User: What surface does this nanobody cover on its target, a DUF3718 domain-containing protein from Gammaproteobacteria?

Target sequence: MKKLLIATLFASAFAMTPTVRAADAISLRICEYVSVNDKKRLRSFLKSNKLKLRNIFKNIRCNDQNLLVFAASSNALDVGELLIGKLSKKIVRKNIEAVAAHSKHLEAKIKRRIK

Starting nanobody: QVQLQESGGGLVQAGGSLRLSCAASGTILSLYLTGWYRQAPGKEREFVAAILSDGSLRYADSVKGRFTISRDNAKNTVYLQMNSLKPEDTAVYYCAVLTRGPTPGNYIPYWGQGTQVTVSS

This is the structural model for those sequences.
Amino acid sequence: MKKLLIATLFASAFAMTPTVRAADAISLRICEYVSVNDKKRLRSFLKSNKLKLRNIFKNIRCNDQNLLVFAASSNALDVGELLIGKLSKKIVRKNIEAVAAHSKHLEAKIKRRIK
Amino acid sequence: QVQLQESGGGLVQAGGSLRLSCAASGTILSLYLTGWYRQAPGKEREFVAAILSDGSLRYADSVKGRFTISRDNAKNTVYLQMNSLKPEDTAVYYCAVLTRGPTPGNYIPYWGQGTQVTVSS
Repeated sequence: MKKLLIATLFASAFAMTPTVRAADAISLRICEYVSVNDKKRLRSFLKSNKLKLRNIFKNIRCNDQNLLVFAASSNALDVGELLIGKLSKKIVRKNIEAVAAHSKHLEAKIKRRIK
Repeated sequence: QVQLQESGGGLVQAGGSLRLSCAASGTILSLYLTGWYRQAPGKEREFVAAILSDGSLRYADSVKGRFTISRDNAKNTVYLQMNSLKPEDTAVYYCAVLTRGPTPGNYIPYWGQGTQVTVSS
């Protein structure tokens, strides 16, 4: 079994507790699904892990951006629309300028949502 | 520190094929999402294909059945085989890896410099 890749990169290999490793893996998977605009797998993943976007939104960063801005900068329109619909109007309104810098499509969706 | 170098672009006639390569250093591609994006003149960058960190594959609908992503872990290199090329596939193609940033819970995409693919009719 190829369980030991000897990485010459610094082994930030996680000899961490299962709880910390599980949280890090969750963040990675969510960032991955957003980056490739995979709404179906994102929804399925959240359901299987009993996670809600509102509850995790403040704790996840992708490219130093929150998930909504990252969806916009990744041109992940299906995921971006999901986020706009699921997040509170307060959060969506707060992010309209950052979203507009990357996506006119998602900006328009935010405007419709918060009117 | 993370460096991605694309190669294999060029000029090809419609119906033809090209194989893009992306060699990586400073990261291990098999641990992270690795993929291809493209940007045509006057258009937004769009997703093409990826191998996610769990090994599963994702393709944009516009390339399904024509493009195949693969990875050689020993060479730390990801490939995009592009068959049945169409003029609308003309774009700069970028390799990307979504790797762990210095802050826990933050994942950073790193990009190559791009390689031009031009499909003539």

Expert: It covers a helical stretch from target D24 to V36, nearby D38 and R41, and a loop around R61 to D64. The patch mixes charged side chains with nonpolar ones such as L28, C31 and V36. Numbering is sequential along each chain, with no antibody scheme. Every structure and binding outcome here is computed rather than measured.

User: With the starting design as the reference, what does the replacement D54->N in CDR2 do?

Expert: It is predicted to be harmful. Binder D54 lies against target R29 and forms a salt bridge with it. Asparagine has a similar shape but no charge, and the candidate has no reliable pose, which suggests that the charge matters.

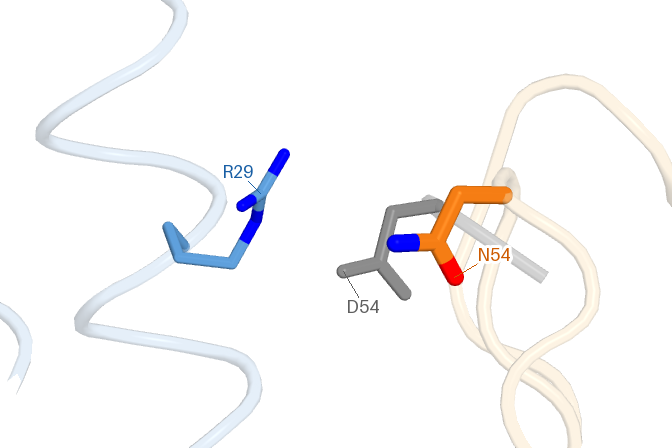
D54->N laid onto the reference pose near target R29, with the old side chain gray, the new one orange and the target's residues blue. Each close-up shows one of several predicted models, with close polar atoms joined by dashes; a bond that most other predictions lack is treated as absent in the text.

User: And D54->P?

Expert: This candidate is expected to be a weaker binder, with no dependable placement. Proline also gives up the charge that pairs with target R29, and it may strain the loop.

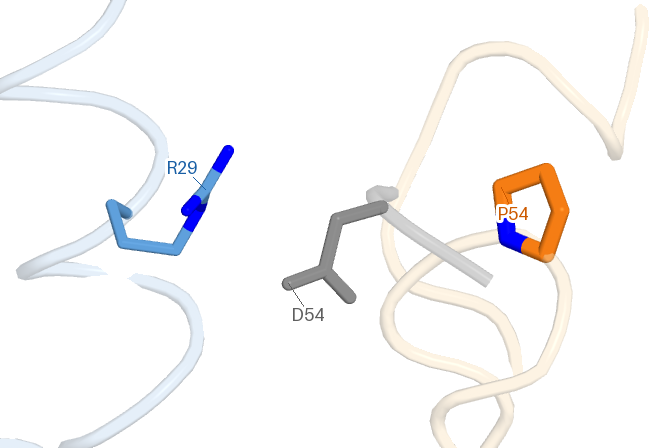
D54->P laid onto the reference pose, with target R29.

User: What about Y32->N in CDR1 with S53->Y in CDR2?

Expert: The pair is predicted to be deleterious. Binder Y32 only grazes target E32, while binder S53 hydrogen bonds to it through backbone and side chain. A bulky ring at 53 might disrupt that, but the pose is uncertain and the effects cannot be separated.

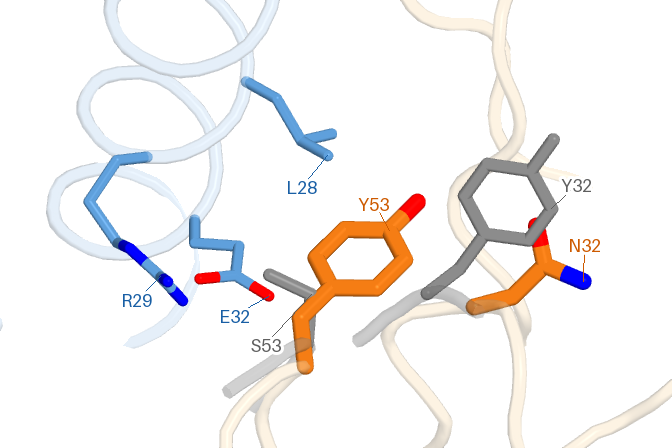
S53->Y and Y32->N, with target L28, R29 and E32.

User: How does L98->Q in CDR3 fare?

Expert: It is predicted to be neutral, so the reference stays. Binder L98 rests on target C31 and E32. A polar side chain of similar size may be tolerated, though no trustworthy pose shows how it fits.

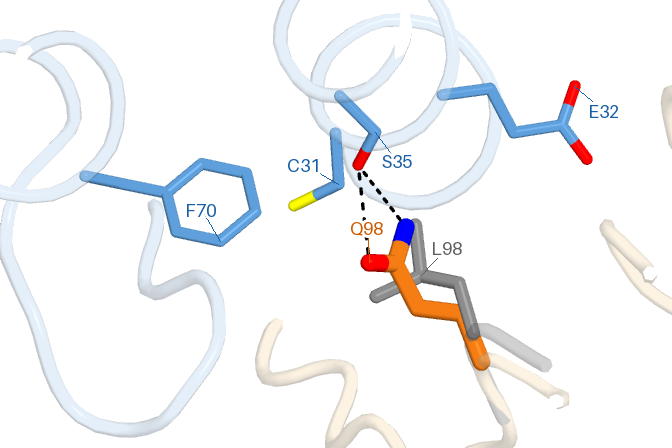
L98->Q, with target C31, E32, S35 and F70.

User: What happens with R58->L in CDR2?

Expert: The replacement is predicted to be harmless, but is not adopted. Binder R58 lies across target V36 and D38, forming a salt bridge with D38. Leucine loses the bridge but still touches both, so packing appears sufficient in this background.

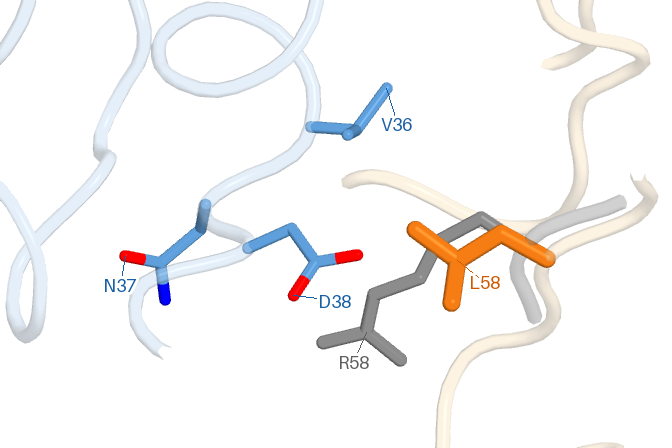
R58->L, with target V36, N37 and D38.

User: Suppose S53->E comes with Y107->M in CDR3.

Expert: That candidate is predicted to bind worse, and its pose is unresolved. Binder Y107 covers target S27, L28 and C31 and hydrogen bonds to D24, while its backbone pairs with R61 and N63. Methionine lacks the ring and hydroxyl, and glutamate at 53 brings like charge toward target E32. Either could be responsible.

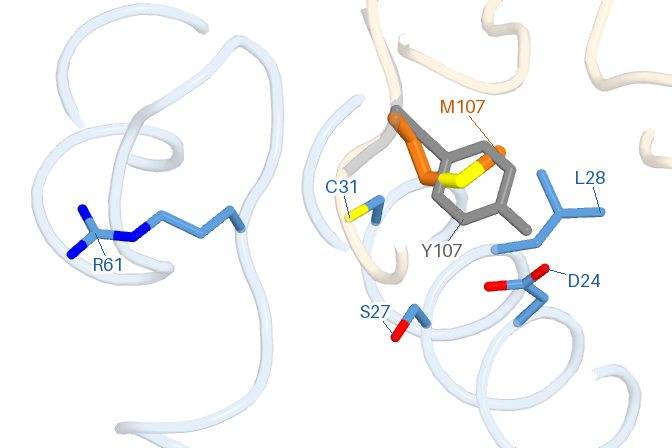
Y107->M, with target D24, S27, L28, C31 and R61.

User: And T27->L in CDR1 with N106->D in CDR3?

Expert: Together they are predicted to be harmful. Binder T27 has no lasting target contact, whereas N106 nestles against target R61 and D64 and hydrogen bonds to N63 and D64. Aspartate could repel D64, but without a reliable pose or a separate comparison, that remains an inference.

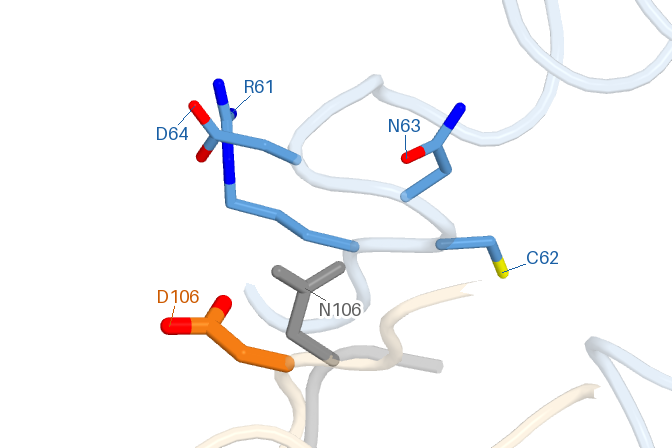
N106->D, with target R61, C62, N63 and D64.

User: What does N106->H do alone?

Expert: A weaker binder is expected, with no settled pose. Histidine is polar but larger, and probably cannot reproduce the amide's hydrogen bonds to the target loop at N63 and D64.

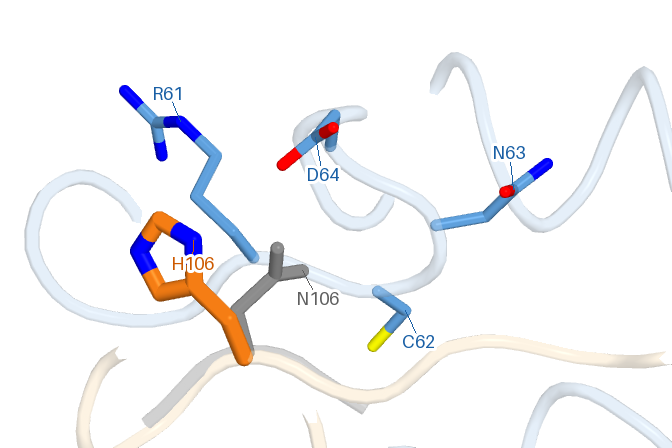
N106->H, with target R61, C62, N63 and D64.

User: How about A50->M and R58->F, both in CDR2?

Expert: The combination is predicted to be deleterious. Binder A50 just brushes target V36, which R58 also covers. Two bulky nonpolar side chains might crowd that spot, though the model cannot place the candidate convincingly.

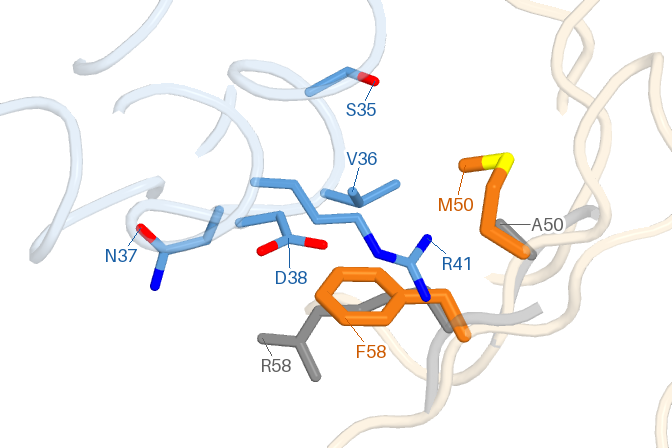
R58->F and A50->M laid onto the reference pose, with target S35, V36, N37, D38 and R41.

User: What is the outcome of L33->K in CDR1?

Expert: It is predicted to bind worse. Binder L33 leans on target E32 and hydrogen bonds to it through the backbone. Lysine could in principle pair with that acid, but no reliable pose emerges; perhaps its long, charged side chain fits poorly here.

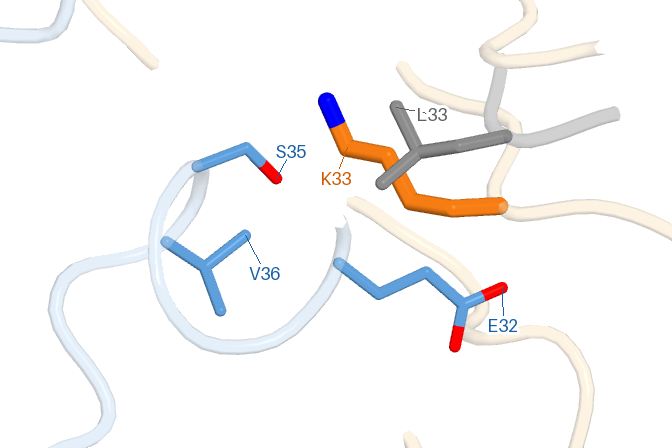
L33->K, with target E32, S35 and V36.

User: And Y107->W?

Expert: This candidate is expected to be a much stronger binder and becomes the reference. Tryptophan keeps the contacts with target S27, L28 and C31 and the backbone pairing with R61 and N63. It trades tyrosine's hydrogen bonds to D24 for packing there and a hydrogen bond to S27. The broader ring probably covers this helix face more fully. Elsewhere, binder R58 gains a hydrogen bond to the target V36 backbone, and binder G105 one to target D24.

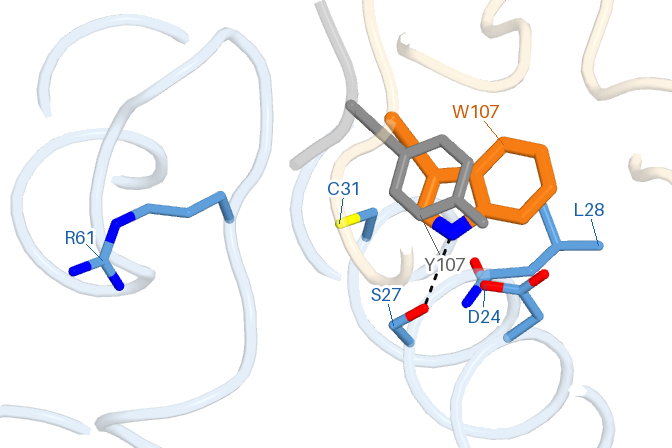
Y107->W, with target D24, S27, L28, C31 and R61.

User: What do R58->Y and L98->A do on that reference?

Expert: They are predicted to be very harmful, leaving no credible pose. Besides its salt bridge, binder R58 now hydrogen bonds to the backbone of target V36 and N37, which tyrosine is unlikely to match. Alanine at 98 would meanwhile cover less of target C31 and E32. Both may contribute.

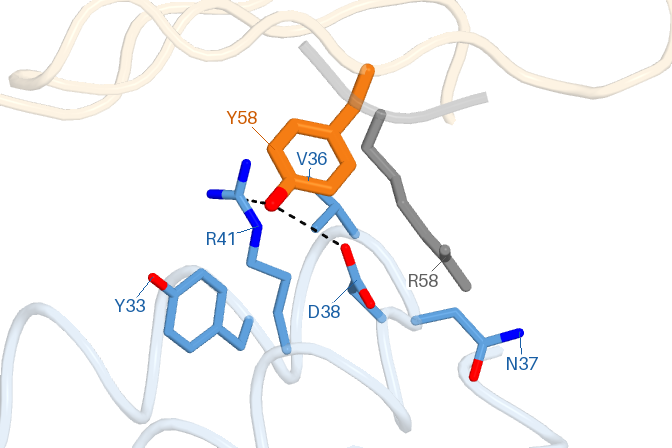
R58->Y, with target Y33, V36, N37, D38 and R41.

User: What about R58->L with G105->E in CDR3?

Expert: The candidate is predicted to bind far worse, and its placement is uncertain. The backbone of binder G105 hydrogen bonds to target D24 and R61, so glutamate could crowd this close approach or repel D24. The earlier neutral prediction for R58->L casts suspicion on G105->E, but R58 has since gained contacts and may matter more.

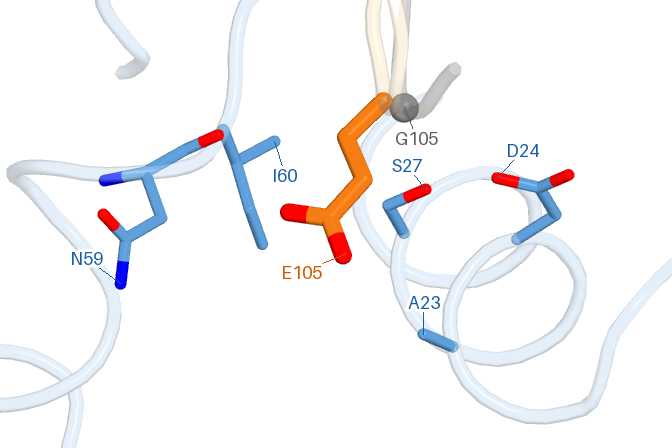
G105->E, with target A23, D24, S27, N59 and I60.

User: How do L52->F in CDR2 and L98->M fare?

Expert: The pair is predicted to be beneficial and is carried forward. Binder F52 stays on target Y33 and exchanges E32 for R41, while M98 keeps target C31 and E32 and reaches F70. Binder Y32 and L33 gain contact with target L28 and V36, respectively. Binder S53 shifts its hydrogen bonding from target E32 to R29, and binder D54 stops packing against R29. Broader nonpolar contact may explain the gain, though neither replacement can be credited alone.

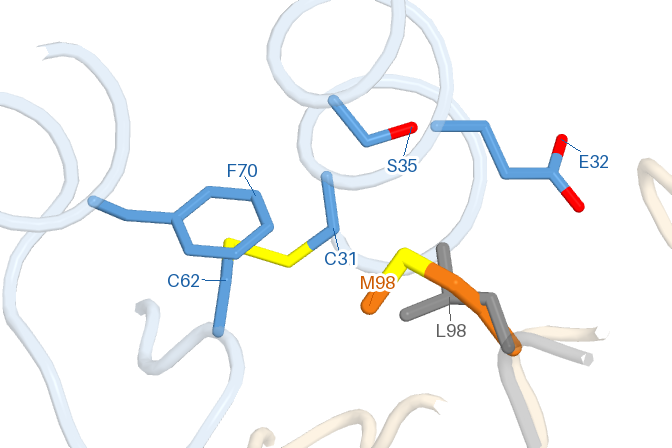
L98->M, with target C31, E32, S35, C62 and F70.

User: And R58->T with I108->F in CDR3?

Expert: A much weaker binder is expected. Threonine only skims target V36, D38 and R41, losing arginine's packing, hydrogen bonds and salt bridge, and binder S56 loses its hydrogen bond to target R41. Binder F108 touches target N63 just as isoleucine does. The short side chain at 58 is the likelier cause, though it is not isolated.

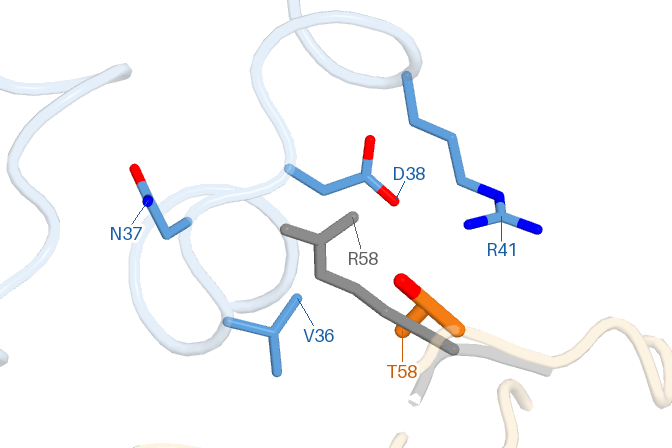
R58->T, with target V36, N37, D38 and R41.

User: What about L33->S with R58->K?

Expert: These are predicted to be neutral overall, and the reference is unchanged. Lysine keeps the packing on target V36 and D38 and the salt bridge, but loses the hydrogen bonds to the target backbone and brings positive charge near R41. Serine still touches target E32, but loses V36 and the backbone hydrogen bond. Binder Y32 and S56 also lose contacts, while F52 and S53 gain some, which may compensate.

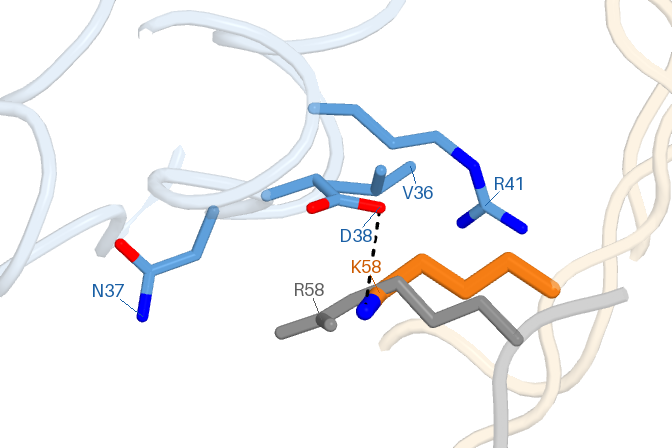
R58->K, with target V36, N37, D38 and R41.

User: What comes of L57->T in CDR2 with T99->V in CDR3?

Expert: They are predicted to be helpful, making this the reference. Binder position 57 loses its backbone hydrogen bond to target R41, and position 99 makes no steady target contact before or after, so their own contacts do not explain the gain. The effect may be indirect: binder L31 and G105 gain backbone hydrogen bonds to target R29 and D24, respectively, and M98 reaches target L28, although binder N106 loses some contact with target D64.

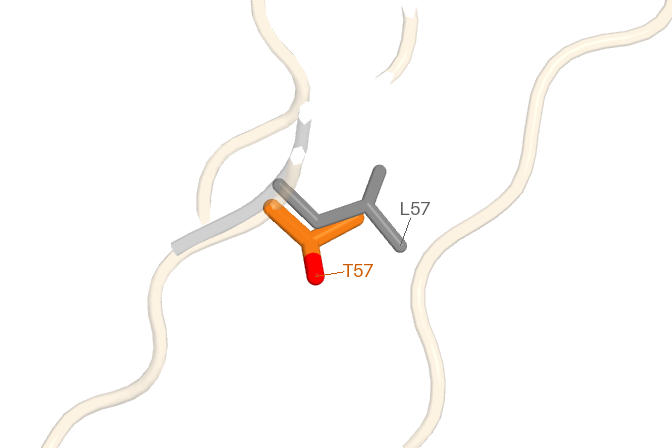
L57->T, with no target residue close enough to be drawn.

User: Which design is best overall?

Expert: The one carrying L52->F, L57->T, L98->M, T99->V and Y107->W. It is predicted to bind far better than the start, with a confidently modelled interface.

Final nanobody: QVQLQESGGGLVQAGGSLRLSCAASGTILSLYLTGWYRQAPGKEREFVAAIFSDGSTRYADSVKGRFTISRDNAKNTVYLQMNSLKPEDTAVYYCAVMVRGPTPGNWIPYWGQGTQVTVSS

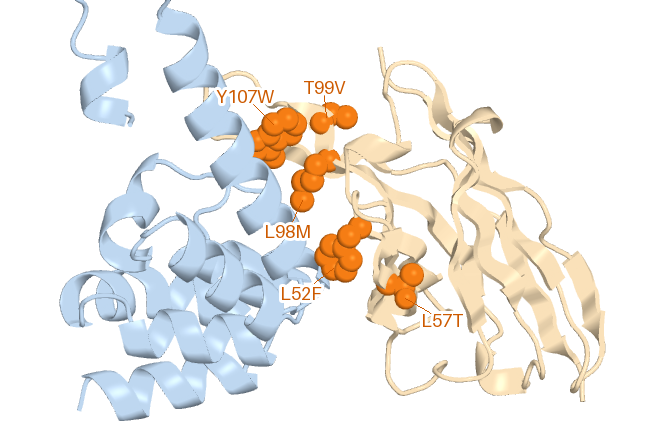
The whole final complex, with the target pale blue, the binder pale orange and side chains that differ from the start as orange spheres.

User: So what does this target want from a binder?

Expert: The predictions favor a broad aromatic side chain at binder 107, with tryptophan covering target D24, S27, L28 and C31. Around it, they favor keeping glycine at 105 and asparagine at 106 against the target loop, and binder R100 pairs with target D24 in the final model. Methionine at 98 and phenylalanine at 52, favored as a pair, extend the packing to target F70 and R41. Binder 58 appears to need enough reach to cover target V36 and D38, with arginine adding polar contacts.

The predictions argue against lysine at binder 33, histidine at 106 and, at least in the starting design, asparagine or proline at 54. More tentatively, since these come from paired replacements, they discourage acids at 53, 105 or 106 near the target's own acids, threonine or an aromatic ring at 58, and shrinking 98 to alanine.